A helical minibinder against bacterial acylphosphatase

The starting design was a 69-residue minibinder that laid its second and third helices against a bacterial acylphosphatase, a small enzyme that hydrolyzes acyl phosphates. All structures and binding outcomes described here were computational predictions, not measurements.

Target sequence: MIRKHVIVQGHVQGVGFRYYTRGKAERWGLTGYVHNLPDGSVEVEIEGEQAAVARMLAWLQTGPSSAVVAQTRVKDVPVTGESRFSVIH

Starting binder: SVIEIIEKEAKEIIDSLEIKPEDSELMLIDRIDSEIERLFEKYGSPEEEEEISNLFKRMAERLKRKINQ

Co-folded model of the target and the binder:
Amino acid sequence: MIRKHVIVQGHVQGVGFRYYTRGKAERWGLTGYVHNLPDGSVEVEIEGEQAAVARMLAWLQTGPSSAVVAQTRVKDVPVTGESRFSVIH
Amino acid sequence: SVIEIIEKEAKEIIDSLEIKPEDSELMLIDRIDSEIERLFEKYGSPEEEEEISNLFKRMAERLKRKINQ
């Protein structure tokens, strides 16, 4: 079990980013959250098996079809043992 | 179709929105995205990812046009 904190920058709000991230997390057995930040970026934390986390990190490089991801910033964070993936409003 | 139903309801939400001086564009986009997400939970969603992402984008553009009027 590992947990990553990710900041996704670019044209990434208003394109369904939170909707798809939650769908992928649920499909791939990941917990954590996704959050639109006031600076226009998207904040994601994902927790789960190393292979599933790696798959999500790869998808976050591109996002949904209408998104333009310019940069992602990833760091390791402590696992929390969360049982759900949540969209934060 | 589900997309057409959701788009119609999302347009109605945007068109009836009261925009206040303290509202930012990003805040309003976040609010509309949340409404669309709720509509997909209510009506279900198709498997076609491009149609879903394009709906979010069309509604964000509609909102921006309303803000600039």

The binder's second helix presented a largely polar face. Its Asp30 and Glu37 formed salt bridges with the target's Arg18, its Ser34 hydrogen-bonded to that arginine and to His89, and its Glu41 paired with the target's Arg22. From the third helix, Ile52, Ser53 and Phe56 covered the target's Tyr19 and Tyr20 and the adjoining loop around Val15. Each mutant carried one substitution and was compared with the parent sequence, meaning the best design up to that point.

The Glu37Asp mutant ranked lower than the parent sequence. From the second helix, the glutamate had lain against the target's Arg18 and Tyr19 while pairing with the arginine's charge. Aspartate only grazed these residues and the target's Val87 and His89. The charge was unchanged, so the likely problem was reach, aspartate being one methylene shorter.

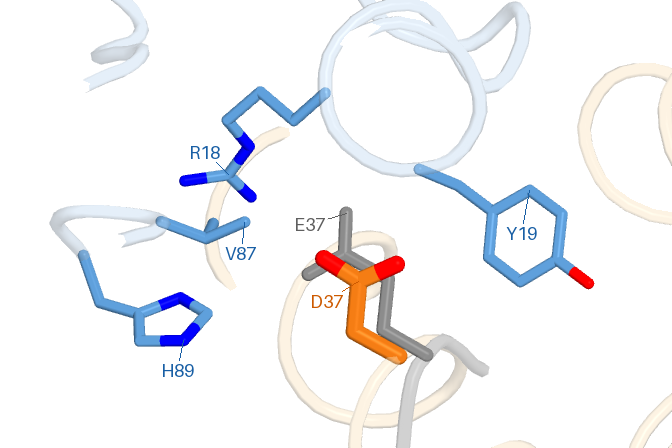
Glu37Asp, with the old side chain in gray, the new one in orange, and the target's Arg18, Tyr19, Val87 and His89 in blue. Here and below, any dashes link polar atoms that lie close in one sampled model; only those that persist from model to model count as bonds in the text.

Glu41His, a turn further along the helix, lowered the predicted affinity. The salt bridge to the target's Arg22 disappeared, and histidine found no lasting partner, as might be expected of a mostly neutral ring replacing a carboxylate. The backbone hydrogen bond between the binder's Lys57 and the target's Gly14 was also lost.

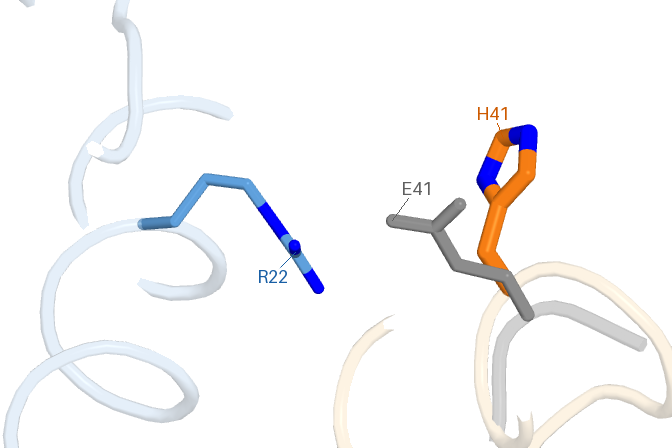
Glu41His beside the target's Arg22.

Ile29Leu was disfavored by the calculation. This second-helix isoleucine had only brushed the target's Gln13 and Gly14, and leucine made no consistent contact. Elsewhere, the binder's Leu26 gained contact with the target's Pro38, while its Glu37 stopped resting against Arg18. The altered branching may have shifted the helix, but these contacts did not clearly explain the result.

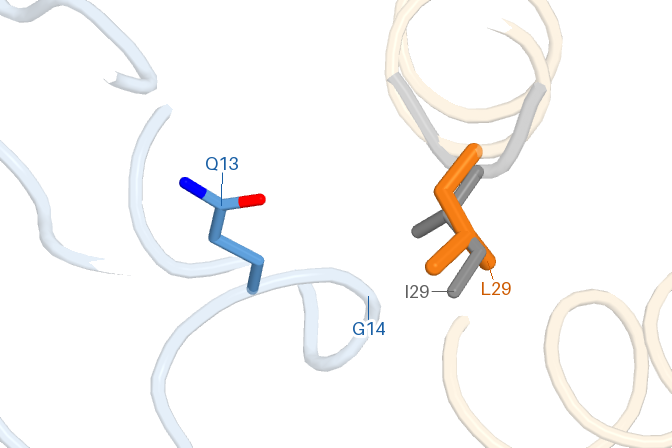
Ile29Leu near the target's Gln13 and Gly14.

Glu37Arg ranked far lower. The mutant could not be placed reliably on the target, leaving no new contacts to interpret. It put a positive charge where glutamate had paired with the target's Arg18, so repulsion was a plausible cause.

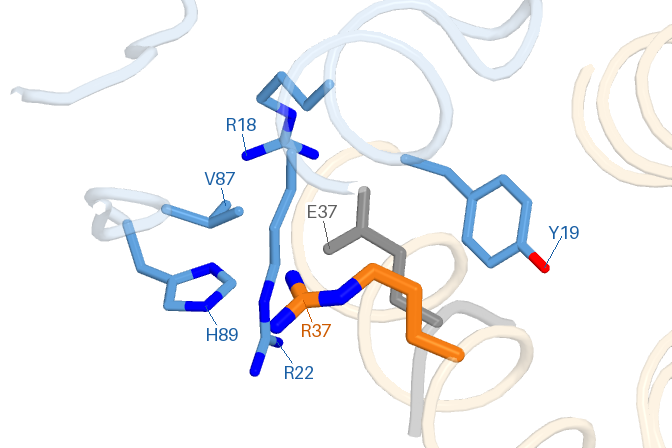
Glu37Arg with the target's Arg18, Tyr19, Arg22, Val87 and His89.

Asp33Gln was expected to reduce affinity sharply. The aspartate, in the middle of the second helix, had hydrogen-bonded to the backbone of the target's Gly14, and with glutamine no dependable binding mode emerged. A short carboxylate is a good acceptor for a backbone NH, and the longer, neutral amide may have been unable to take its place.

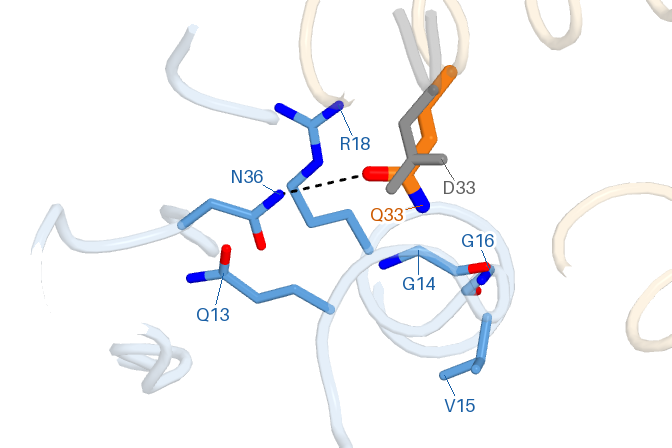
Asp33Gln with the target's Gln13 to Gly16, Arg18 and Asn36.

Predicted affinity was also much lower for Phe56Ile, in the third helix. The phenyl ring had covered the target's Val15, Gly16 and Tyr19, whereas the mutant's position on the target was uncertain. Glycine leaves the backbone exposed to a flat ring, and a smaller, branched side chain probably could not fill that space, although it was still hydrophobic.

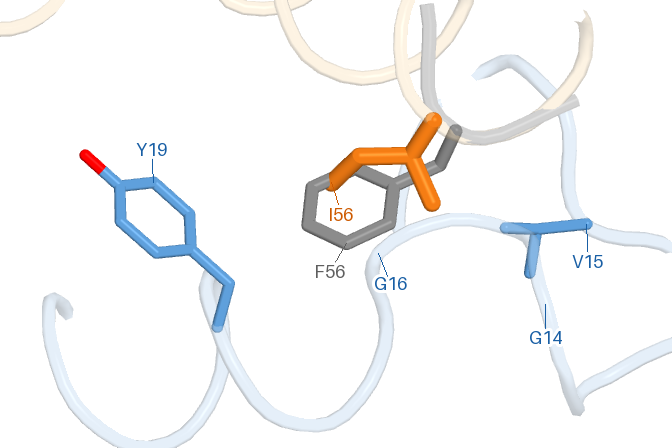
Phe56Ile with the target's Gly14, Val15, Gly16 and Tyr19.

Glu41Gln ranked lower. Glutamine kept the length of glutamate but made only glancing contact with the target's Arg22, and the binder's Glu37 lost its close fit against Arg18. Taken with the histidine mutant, this suggested that the negative charge was what mattered at position 41.

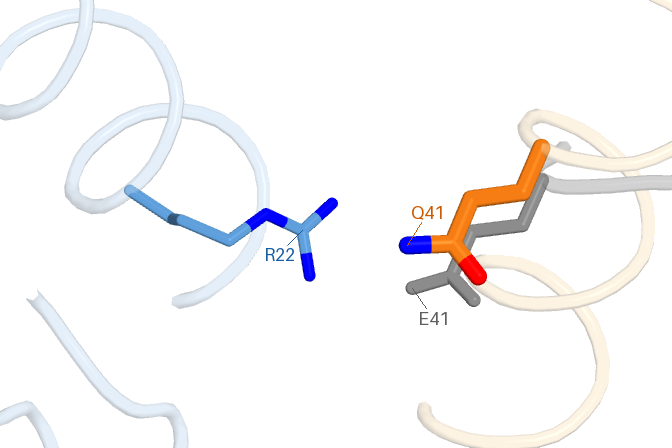
Glu41Gln beside the target's Arg22.

Leu26Trp left the predicted affinity essentially unchanged. Early in the second helix, leucine had rested against the target's Gly40, and tryptophan lay against Leu37 and Pro38 instead. Meanwhile the binder's Ser53 lost its backbone hydrogen bond and close contact with the target's Tyr20. The larger ring appeared to be accommodated without net benefit, and Leu26 stayed.

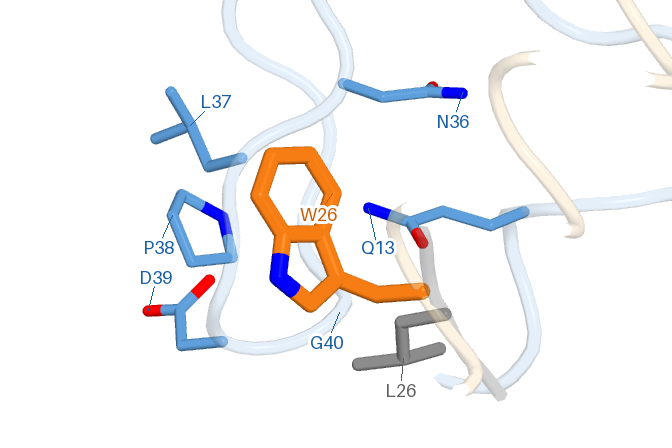
Leu26Trp with the target's Gln13 and Asn36 to Gly40.

The calculation strongly disfavored Asp30Gln. This second-helix aspartate had engaged the target's Arg18 through a salt bridge and a backbone hydrogen bond, and had also hydrogen-bonded to Asn36. The mutant gave no trustworthy complex. Because glutamine both removed the charge and lengthened the side chain, this result alone could not separate the two effects.

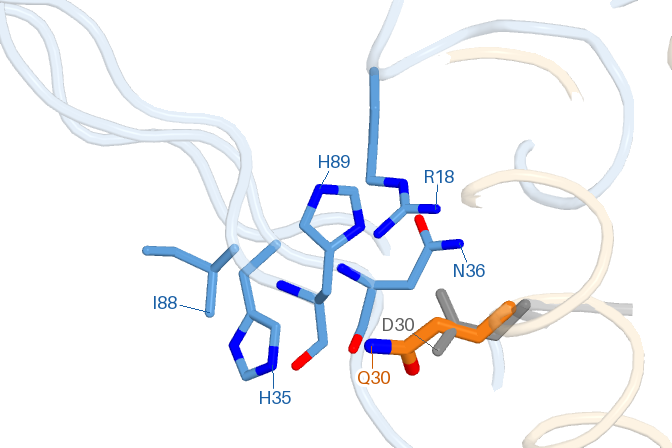
Asp30Gln with the target's Arg18, His35, Asn36, Ile88 and His89.

Ser34Ala was expected to reduce affinity. The serine had hydrogen-bonded to the target's Arg18 and His89, while alanine merely sat against the histidine. The binder also lost the close fit of Glu37 against Arg18 and the backbone hydrogen bond from Ser53 to the target's Tyr20. The hydroxyl seemed worth more than alanine's greater helix propensity.

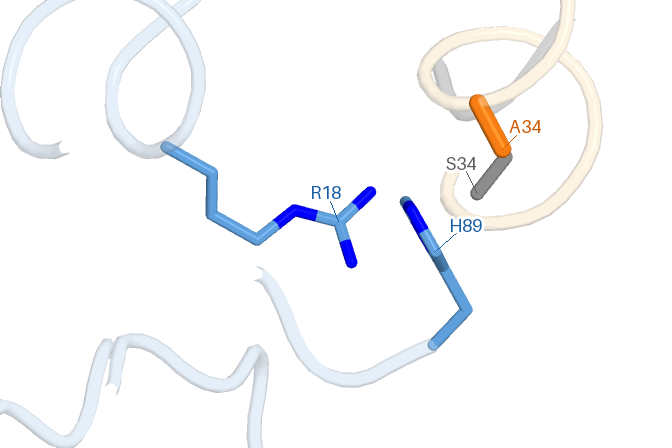
Ser34Ala with the target's Arg18 and His89.

Ser53Pro ranked higher and became the new parent sequence. Near the start of the third helix, serine had hydrogen-bonded to the target's Val15, Tyr20 and Ser66. Proline gave up those bonds and nestled against the target's Tyr20 and Pro64. The binder's Glu49 also lost a salt bridge to the target's Lys24, and its Lys57 lost contact with Ser66. Proline is often tolerated in the first turn of a helix, and its rigidity and nonpolar fit may have outweighed these losses.

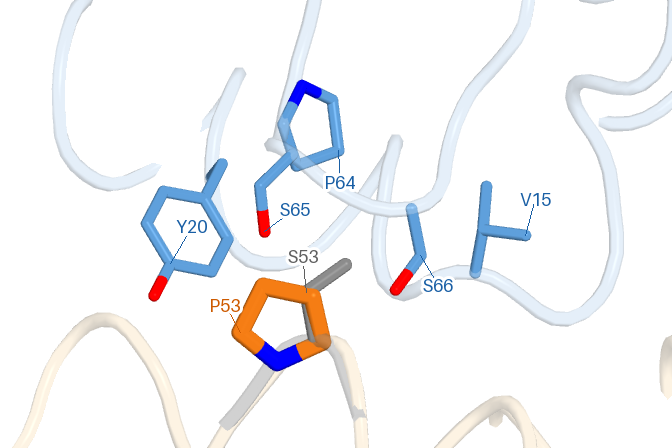
Ser53Pro with the target's Val15, Tyr20, Pro64, Ser65 and Ser66.

Glu37Arg, retested with Pro53 in place, again ranked far lower. Glutamate had retained its salt bridge to the target's Arg18 in the parent sequence, and the arginine mutant once more had no reliable placement, consistent with the same charge conflict.

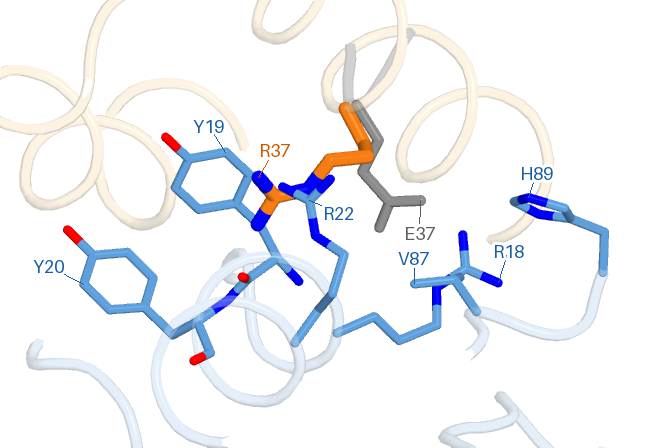
Glu37Arg laid onto the earlier design's pose, with the target's Arg18, Tyr19, Tyr20, Arg22, Val87 and His89.

Phe56Thr greatly lowered the predicted affinity. A small, polar side chain replaced the ring covering the target's Val15, Gly16 and Tyr19, and the complex could not be modelled with confidence. Like the isoleucine result, this pointed to a need for a broad, probably aromatic surface.

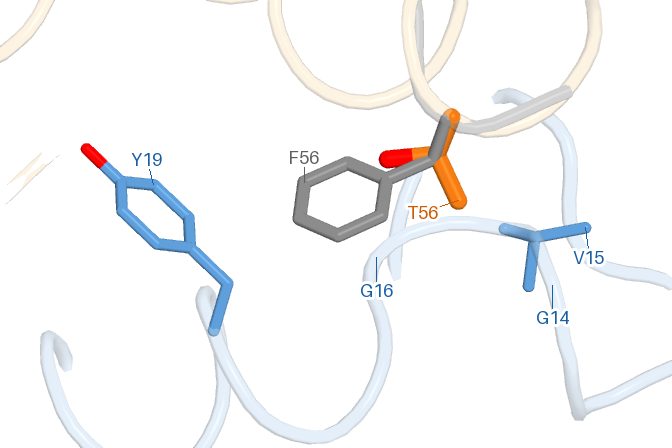
Phe56Thr laid onto the earlier design's pose, with the target's Gly14, Val15, Gly16 and Tyr19.

Asp30Asn was favored by the calculation and was carried forward alongside Pro53. Asparagine gave up the salt bridge but still hydrogen-bonded to the target's Arg18 and Asn36. The binder's Pro53 gained a backbone hydrogen bond to the target's Ser66, and its Lys57 regained contact with that serine. Since asparagine and glutamine are both neutral, the earlier result with glutamine probably reflected excess length, although it had been tested before Pro53 was introduced.

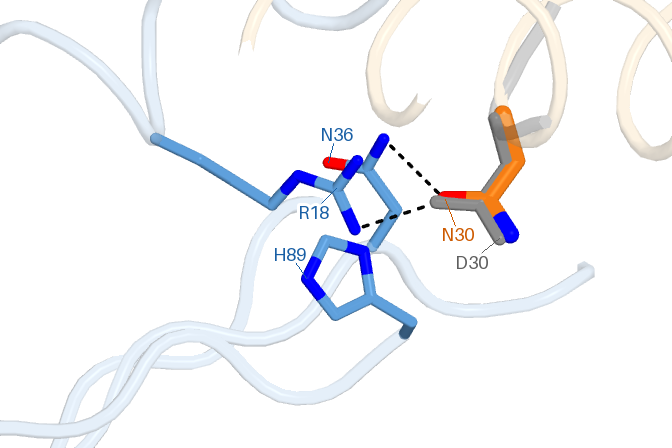
Asp30Asn with the target's Arg18, Asn36 and His89.

Leu26Asn was expected to enhance affinity substantially and joined the parent sequence. In place of leucine's contact with the target's Gly40, asparagine hydrogen-bonded to the backbone of Pro38. The binder's Asn30 also settled against the target's Asn36, and its Pro53 against Ser66. Given that tryptophan had brought no gain, this loop seemed to reward a polar partner for its backbone more than added bulk.

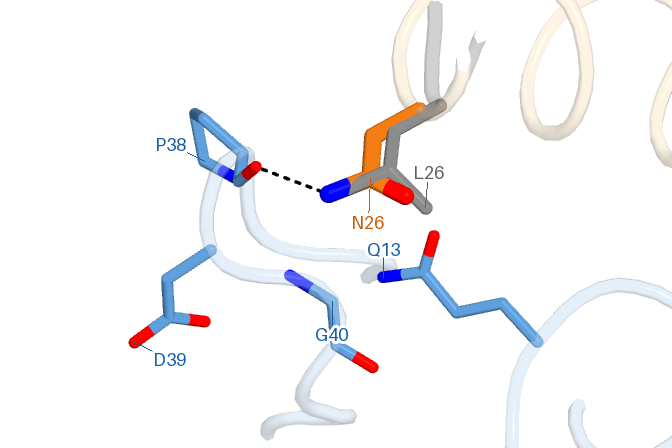
Leu26Asn with the target's Gln13, Pro38, Asp39 and Gly40.

Asp33Thr ranked far lower. By this stage the aspartate hydrogen-bonded to the target's Asn36 as well as the Gly14 backbone, and the threonine mutant had no convincing placement. Neither threonine nor glutamine could stand in for it, suggesting that the charge, the precise shape or both were needed.

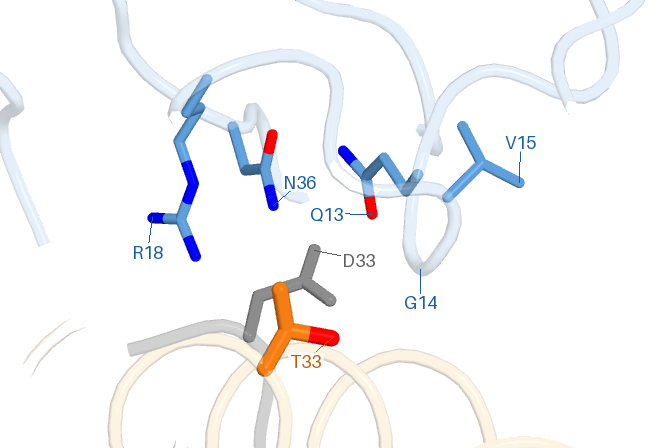
Asp33Thr with the target's Gln13, Gly14, Val15, Arg18 and Asn36.

The best design overall combined Leu26Asn, Asp30Asn and Ser53Pro. It ranked far higher than the starting design, and its interface was predicted with confidence.

Final binder: SVIEIIEKEAKEIIDSLEIKPEDSENMLINRIDSEIERLFEKYGSPEEEEEIPNLFKRMAERLKRKINQ

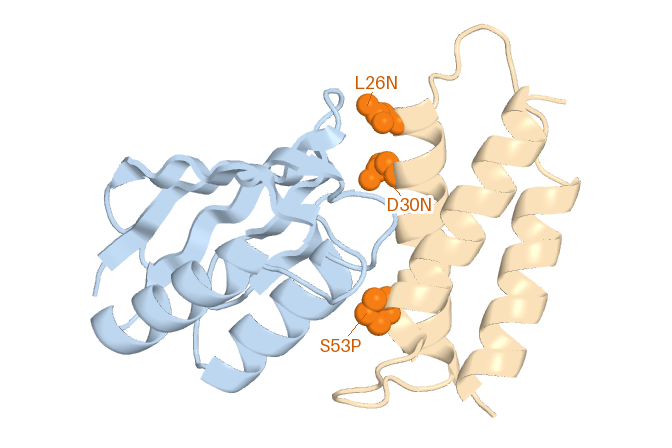
The final complex, with the target in pale blue, the binder in pale orange and the side chains that differ from the start as orange spheres.

Against this target, the predictions favored a binder with polar side chains of the right length along its second helix. These were Asn26 for the backbone of the target's Pro38, Asn30 for Arg18 and Asn36, Asp33 for Gly14 and Asn36, and Ser34 for Arg18 and His89. Glutamates were preferred at binder positions 37 and 41, facing the target's Arg18 and Arg22, and isoleucine was preferred to leucine at 29. On the third helix, the predictions favored nonpolar rings, with Pro53 against the target's Tyr20 and Pro64, and Phe56 over Val15, Gly16 and Tyr19. They weighed most heavily against a positive charge at binder position 37, a longer side chain at 30, replacement of Asp33 and smaller side chains at 56, and more moderately against shortening Glu37, neutralizing Glu41 or removing the hydroxyl of Ser34.